The target was a mannose-6-phosphate isomerase type II C-terminal domain-containing protein from an unclassified Pseudomonas.

Target sequence: MANEFFHAASTAPQGLCQHTWGTSLALEESPRHCLVKVTIAPGQGLPAHYHQHRSKRLLVLSGILHVDIDGQVHRLRAGEGLGVALEQVHAMNNPSVAPVQFYEIQSGDYFGAEDVTFV

Starting minibinder sequence: VKESILVELLFVIIEYIARISATNNRRRNRTTRRRKTTITAIIEIIIYLAFKIVIKIIKKREKKKRRK

Predicted structure:
Amino acid sequence: MANEFFHAASTAPQGLCQHTWGTSLALEESPRHCLVKVTIAPGQGLPAHYHQHRSKRLLVLSGILHVDIDGQVHRLRAGEGLGVALEQVHAMNNPSVAPVQFYEIQSGDYFGAEDVTFV
Amino acid sequence: VKESILVELLFVIIEYIARISATNNRRRNRTTRRRKTTITAIIEIIIYLAFKIVIKIIKKREKKKRRK
């Protein structure tokens, strides 16, 4: 069997989605859980949005991630994380000059791209 | 719902391991607090493996629970 462990430590392109703000890579999927590795390019981010079908837990791997929830900005360094509940509005930004990489554990019953509502 | 609790417990463990990794790099902290910006590649791999293992355990427990 192929050992996906070594590919997950590299920038292997399987399940890779490119965005204007960076990239996301689905590393492991199941019916109710998904592990995604996200990179946000310097000075980029995602505007405030929420999901109706998934919650998220974030864990920063490198760089610094700013997460705006409920009018409060959380600055997350490597090893730090937080959770985002269903229908909870959040924005994510990388104001630094280096990329930020983090794991995103998504939990729910639908992970399609259309389950995003921008505010 | 119950599967979400198990995943949350997994994430608590993963966050703890990641925090230990960041703390172990902290012996340079007096002058290099900004150096806590990267988890080592080995620890990143360990976290990924822990996630895969716990997800497999959750899938097995879901199958057993559906029998009941």

All structures were computed, and every statement about binding is a prediction from a modelled interface rather than a measurement.

## Design 1: A18→G and I55→L

A18, in the binder's first helix, lay against target L59 and G79; I55, in the second, touched target S30 and H33. Computed binding was about unchanged, and the starting sequence remained the working design. The variant could not be placed reliably on the target, so its contacts offered no explanation.

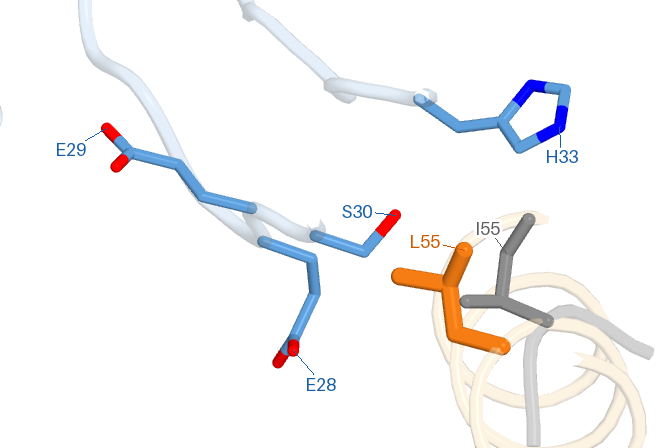
I55→L near target E28, E29, S30 and H33, with the old side chain gray, the new one orange and target residues blue. Throughout, dashed lines are the polar contacts of just the one model drawn; some don't hold up in repeat predictions, and the text doesn't count them.

## Design 2: T37→E and Y48→R

In the second helix, T37 formed a backbone hydrogen bond with target G63, and Y48 rested on target L27 and L35. According to the model, the replacements increased binding, and both were kept.

The binder shifted, leaving E37 without a stable contact. R48 formed a salt bridge with target E28 and a hydrogen bond to the L27 backbone. A long, positive side chain plausibly suited this acidic spot, although its contribution was not isolated.

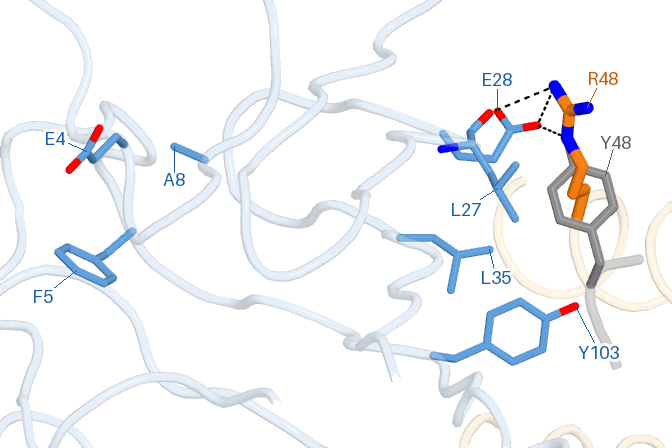
Y48→R with target residues including L27, E28, L35 and Y103.

## Design 3: A22→K and E44→D

A22, in the first helix, touched target A78. E44, in the second, touched target L27, formed a salt bridge with K37 and hydrogen-bonded to Y103. The pair appeared neutral for predicted binding and was not kept.

K22 still met A78, while D44 lost L27 but retained both polar bonds. The shorter acid evidently could do much the same job.

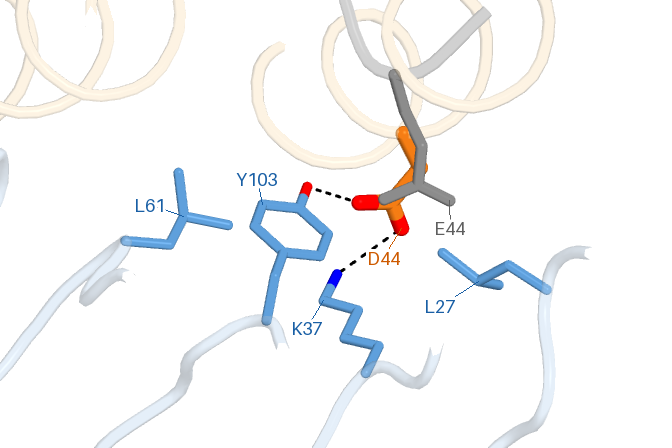
E44→D with target L27, K37, L61 and Y103.

## Design 4: I14→M and T40→H

I14, in the first helix, contacted target L59, while T40, in the second, had no consistent partner. Following the replacements, predicted binding was greatly enhanced, and this became the working design.

M14 reached target I105 as well as L59, and H40 settled against target L61. Binder E3 also gained a salt bridge with target R32. Fuller coverage of the hydrophobic strand surface probably helped, but neither replacement could be credited alone.

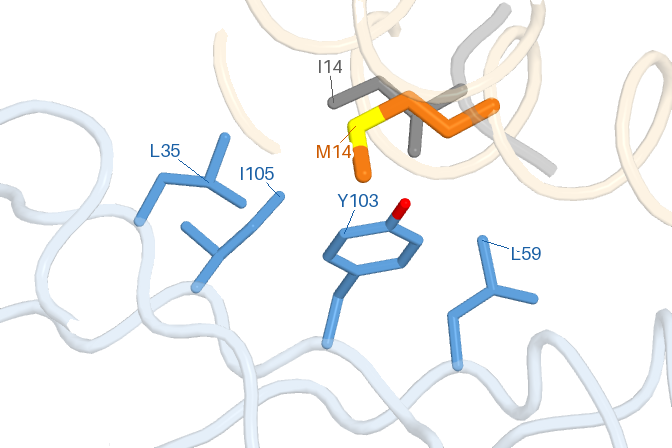
I14→M with target L35, L59, Y103 and I105.

## Design 5: E44→R and K52→R

Binder E44 paired with target K37 and Y103, and binder K52, also in the second helix, with target E28. The net result was far poorer predicted binding, and the pair was discarded.

No dependable bound arrangement emerged. K52→R preserved charge, whereas E44→R put a positive group where an acid had faced K37, making repulsion a plausible cause.

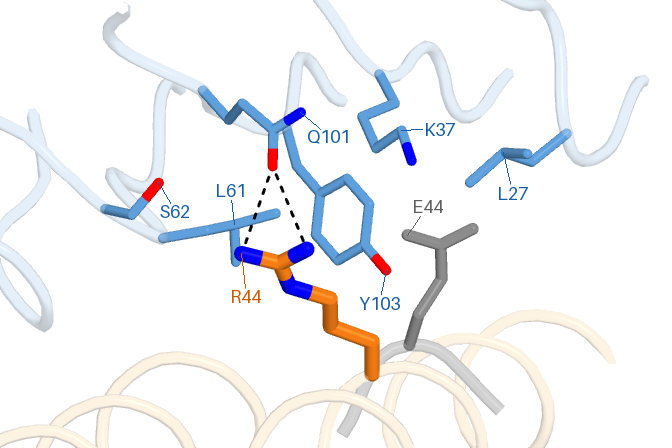
E44→R with target residues including L27, K37, L61 and Y103.

## Design 6: V7→I and E44→D

V7, in the first helix, touched target H33, and binder E44 still bonded to target K37 and Y103. These replacements made the binder bind better in the model, and both were carried forward.

I7 stayed on H33, D44 kept both bonds, and binder M14 gained contact with Y103. Since E44→D had been part of a neutral pair, the larger I7 may have helped, though the surrounding sequence had also changed.

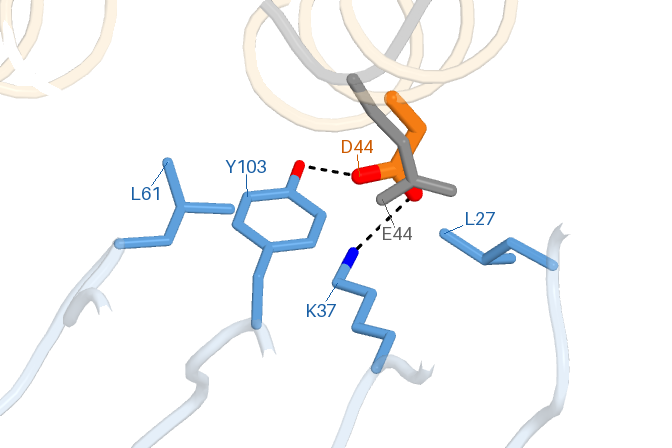
E44→D with target L27, K37, L61 and Y103.

## Design 7: E3→D and E15→D

In the first helix, E3 formed a salt bridge with target R32 and a hydrogen bond with H33, while E15 lay against target L59. Computed binding was much weaker, so the working design stood.

D15 still touched L59, but D3 held neither partner, and binder R19 lost its hydrogen bond to the target G79 backbone. Aspartate was probably too short at position 3, and its lower helix propensity may have mattered at both sites.

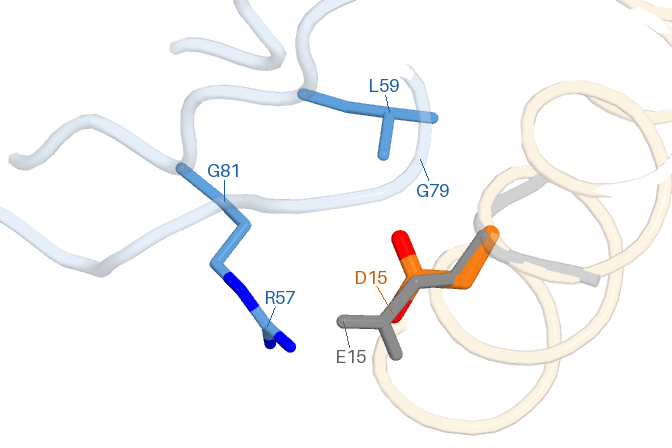
E15→D with target R57, L59, G79 and G81.

## Design 8: I7→P and E15→D

Binder I7 rested on target H33, and binder E15 on target L59. According to the model, the replacements sharply decreased binding, and neither was kept.

The binder moved, both new residues lacked stable contacts, and binder E3 lost target R32 and H33. Proline, which cannot donate a backbone hydrogen bond, may have distorted the helix. However, E15→D was common to this design and the last and could have contributed to both losses.

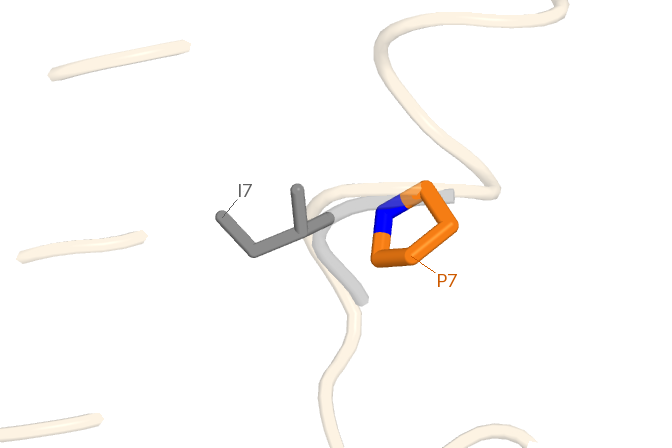
I7→P, with the old binder superimposed on the new pose and no target residue near enough to draw.

## Design 9: F51→V and E62→D

In the second helix, F51 spanned target E28, H33, C34 and L35, and E62 formed a salt bridge with target R32. The prediction indicated that the pair hurt binding badly, and it was dropped.

V51 reached only E28 and L35, D62 lost the salt bridge, and binder I55 no longer touched H33. Both side chains were probably too short to fill their predecessors' roles.

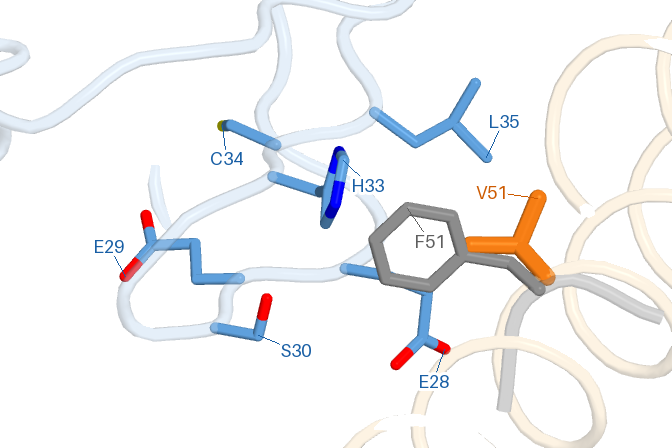
F51→V with target E28, E29, S30, H33, C34 and L35.

## Design 10: H40→I and F51→R

Binder H40 contacted target L61, and binder F51 covered the site around target C34 and L35. Following the replacements, predicted binding was greatly reduced, and the working design was retained.

The modelled placement was too uncertain to assign contacts. A charged, flexible arginine may have been a poor substitute for the phenyl ring, but the loss of H40 could also have mattered.

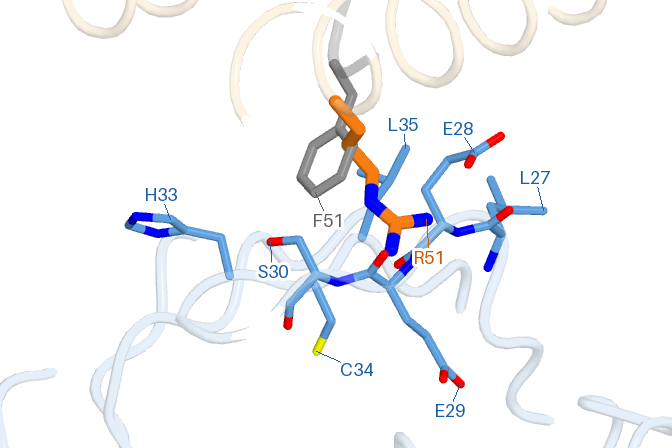
F51→R near target E28, H33, C34 and L35, with the variant superimposed on the earlier design's pose.

## Design 11: I43→T and K59→R

In the second helix, I43 touched target L61, and K59 only grazed target P31. On balance, predicted binding was essentially unaffected, and the pair was not adopted.

T43 maintained the L61 contact, while R59 found no lasting partner. Threonine's branched shape may have been an adequate stand-in for isoleucine, and binder position 59 appeared peripheral.

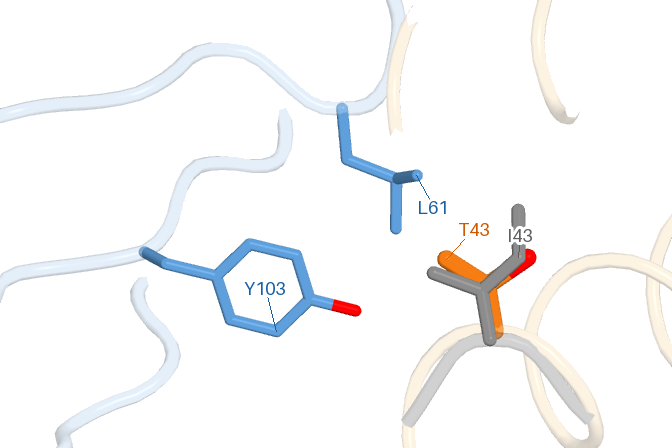
I43→T with target L61 and Y103.

## Design 12: F51→W and E62→R

Binder F51 lay across target E28, H33, C34 and L35, and binder E62 paired with target R32. The replacements made the binder bind worse in the model and were rejected.

W51 preserved the ring's contacts. R62, however, brought a positive charge close to R32, which also lost its salt bridge with binder E3. Repulsion was a likely explanation, though a cost from tryptophan's bulk could not be excluded.

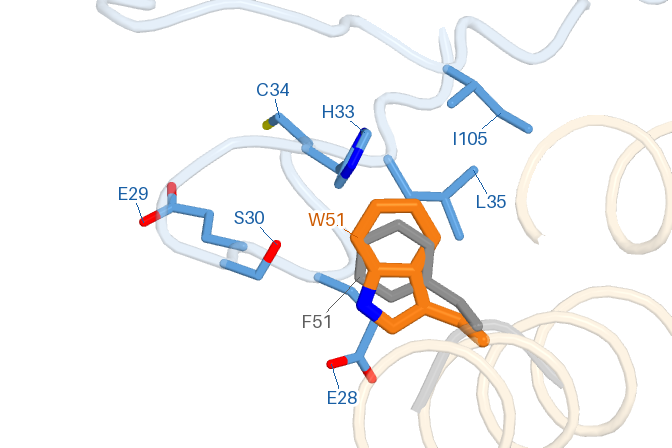
F51→W with target residues including E28, H33, C34, L35 and I105.

## Design 13: E8→W and F51→N

E8, in the first helix, formed a salt bridge with target R57, while binder F51 occupied its site by target L35. Computed binding was far weaker, and neither replacement was kept.

The binder adopted a different pose, in which W8 had no stable contact and N51 hydrogen-bonded to target Y103. Removing a charge pair and an aromatic anchor together probably undermined the original arrangement.

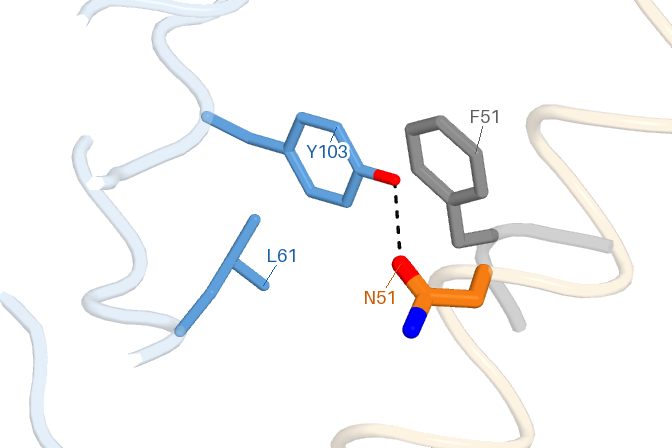
F51→N with target L61 and Y103, the old binder superimposed on the new pose.

## Design 14: A18→V and F51→Y

Binder A18 touched only target L59, and binder F51 contacted target E28, H33, C34 and L35. According to the model, the replacements increased binding, and both entered the working design.

V18 extended to target L61, A78 and G79, apparently filling space that alanine left open. Y51 kept the ring's contacts and added hydrogen bonds to target S30 and the backbone of H33 and C34. Either change could have explained the gain.

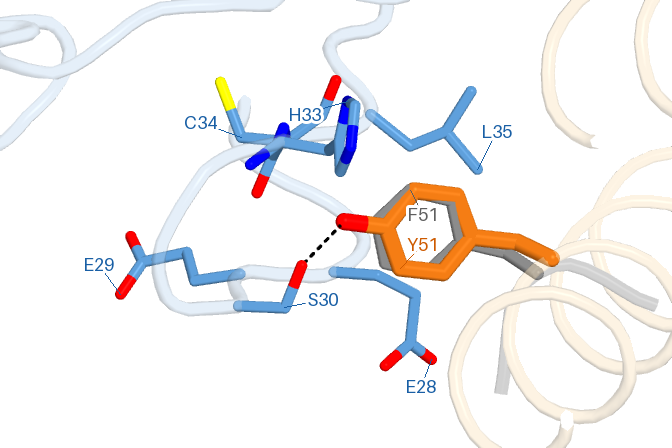
F51→Y with target E28, E29, S30, H33, C34 and L35.

## Design 15: I7→E and K59→H

Binder I7 lay against target H33, and binder K59 brushed target P31. The pair appeared to hurt predicted binding and was set aside.

H59 made no consistent contact. E7 hydrogen-bonded to H33, but binder E3 lost both H33 and R32. The new acid may have displaced the nearby one, trading established interactions for a less useful bond.

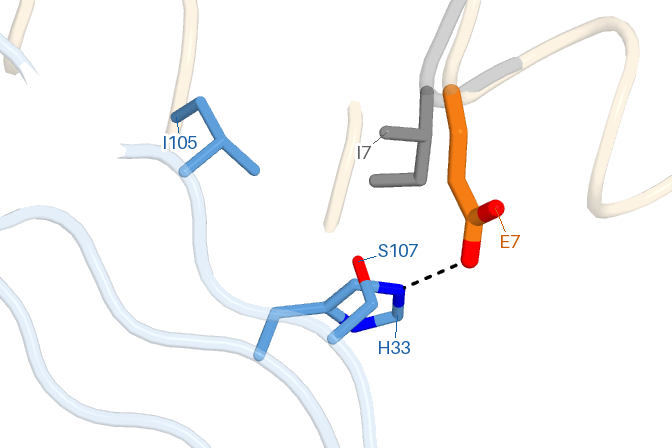
I7→E with target H33, I105 and S107.

## Design 16: Y51→F and K52→R

Binder Y51 hydrogen-bonded to target S30, H33 and C34, and binder K52 formed a salt bridge with target E28. Following the replacements, predicted binding was nearly unaltered, so the working design stood.

F51 gave up the hydrogen bonds but retained most of the packing, and R52 preserved the salt bridge. The ring and the positive charge seemed to be the features that mattered.

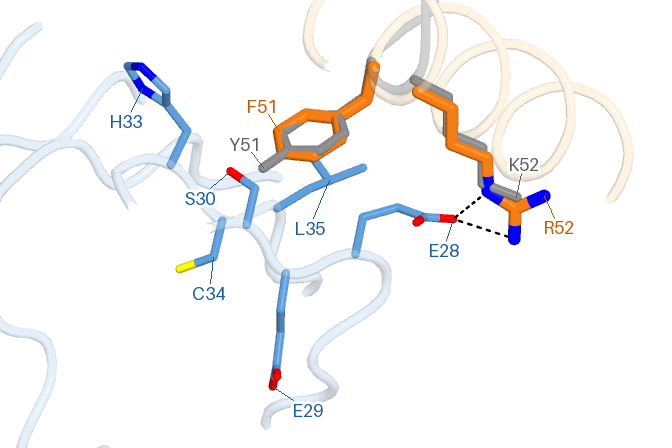
Y51→F and K52→R with target E28, E29, S30, H33, C34 and L35.

## Design 17: E15→Q and Y51→F

Binder E15 touched target L59, and binder Y51 made its hydrogen bonds around target H33. Overall, predicted binding was about the same, and the pair was not kept.

F51 again lacked those bonds. Q15 stayed on L59 and hydrogen-bonded to the target G79 backbone. Set beside the aspartate designs, this suggested that length or helix propensity mattered more than charge at position 15.

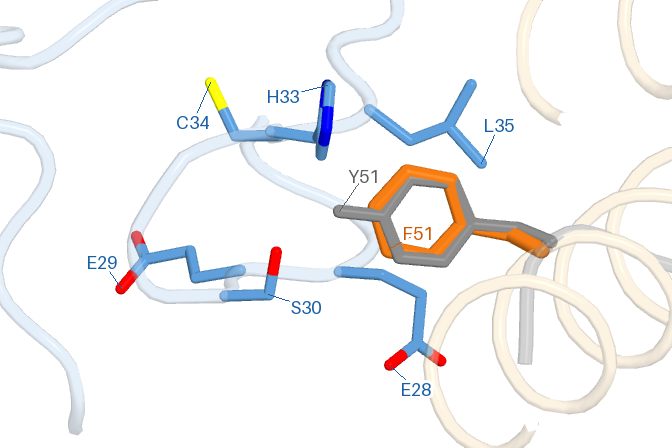
Y51→F with target E28, E29, S30, H33, C34 and L35.

## Design 18: A22→K and Y51→F

Binder A22 made marginal contact with target A78, and binder Y51 spanned target E28, S30, H33, C34 and L35. With these replacements the binder was predicted to bind about as well, and the working design was unchanged.

K22 lay against A78, and F51 kept all but S30. The repeated tolerance of Y51→F pointed to V18 as the likelier source of the gain in design 14, although no design isolated it.

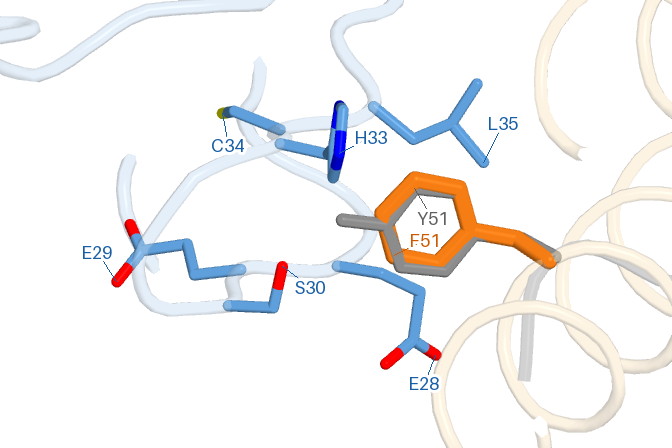
Y51→F with target E28, E29, S30, H33, C34 and L35.

## The resulting binder

Design 14 was the best overall, with a confidently modelled interface and far better predicted binding than the starting sequence. It carried V7→I, I14→M, A18→V, T37→E, T40→H, E44→D, Y48→R and F51→Y.

Final sequence: VKESILIELLFVIMEYIVRISATNNRRRNRTTRRRKETIHAIIDIIIRLAYKIVIKIIKKREKKKRRK

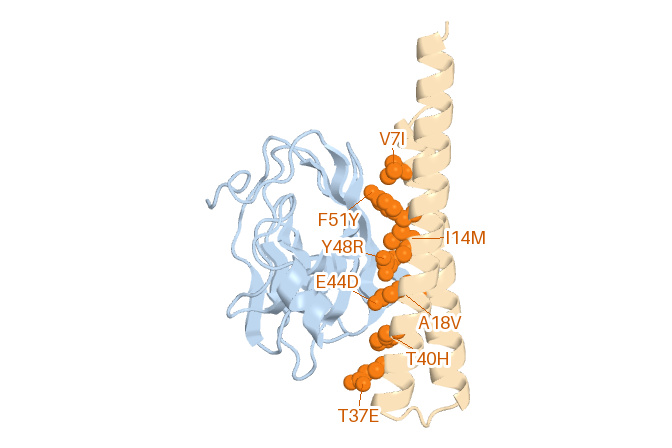
The final complex, with the target pale blue, the binder pale orange and side chains that differ from the start as orange spheres.

## What the target wants from a binder

The predictions favored two helices covering the hydrophobic strand surface formed by target L35, L59, L61, Y103 and I105. Binder F11, M14, V18, H40, I43 and I47 supplied much of that cover. Phenylalanine or tyrosine was preferred at binder position 51, with the hydroxyl apparently optional, and isoleucine suited position 7 beside target H33.

Around this core, the models favored complementary charges: binder glutamates at 3 and 62 for target R32, glutamate at 8 for R57, either acid at 44 for K37 and Y103, and arginine at 48 with lysine or arginine at 52 for E28. Binder positions 22 and 59 appeared to contribute little.

Because replacements came in pairs, the cautions are inferences. The predictions argued against positive residues facing target K37 or R32, shortening binder glutamates 3, 15 or 62 to aspartate, proline or glutamate at position 7, and loss of the aromatic ring at 51.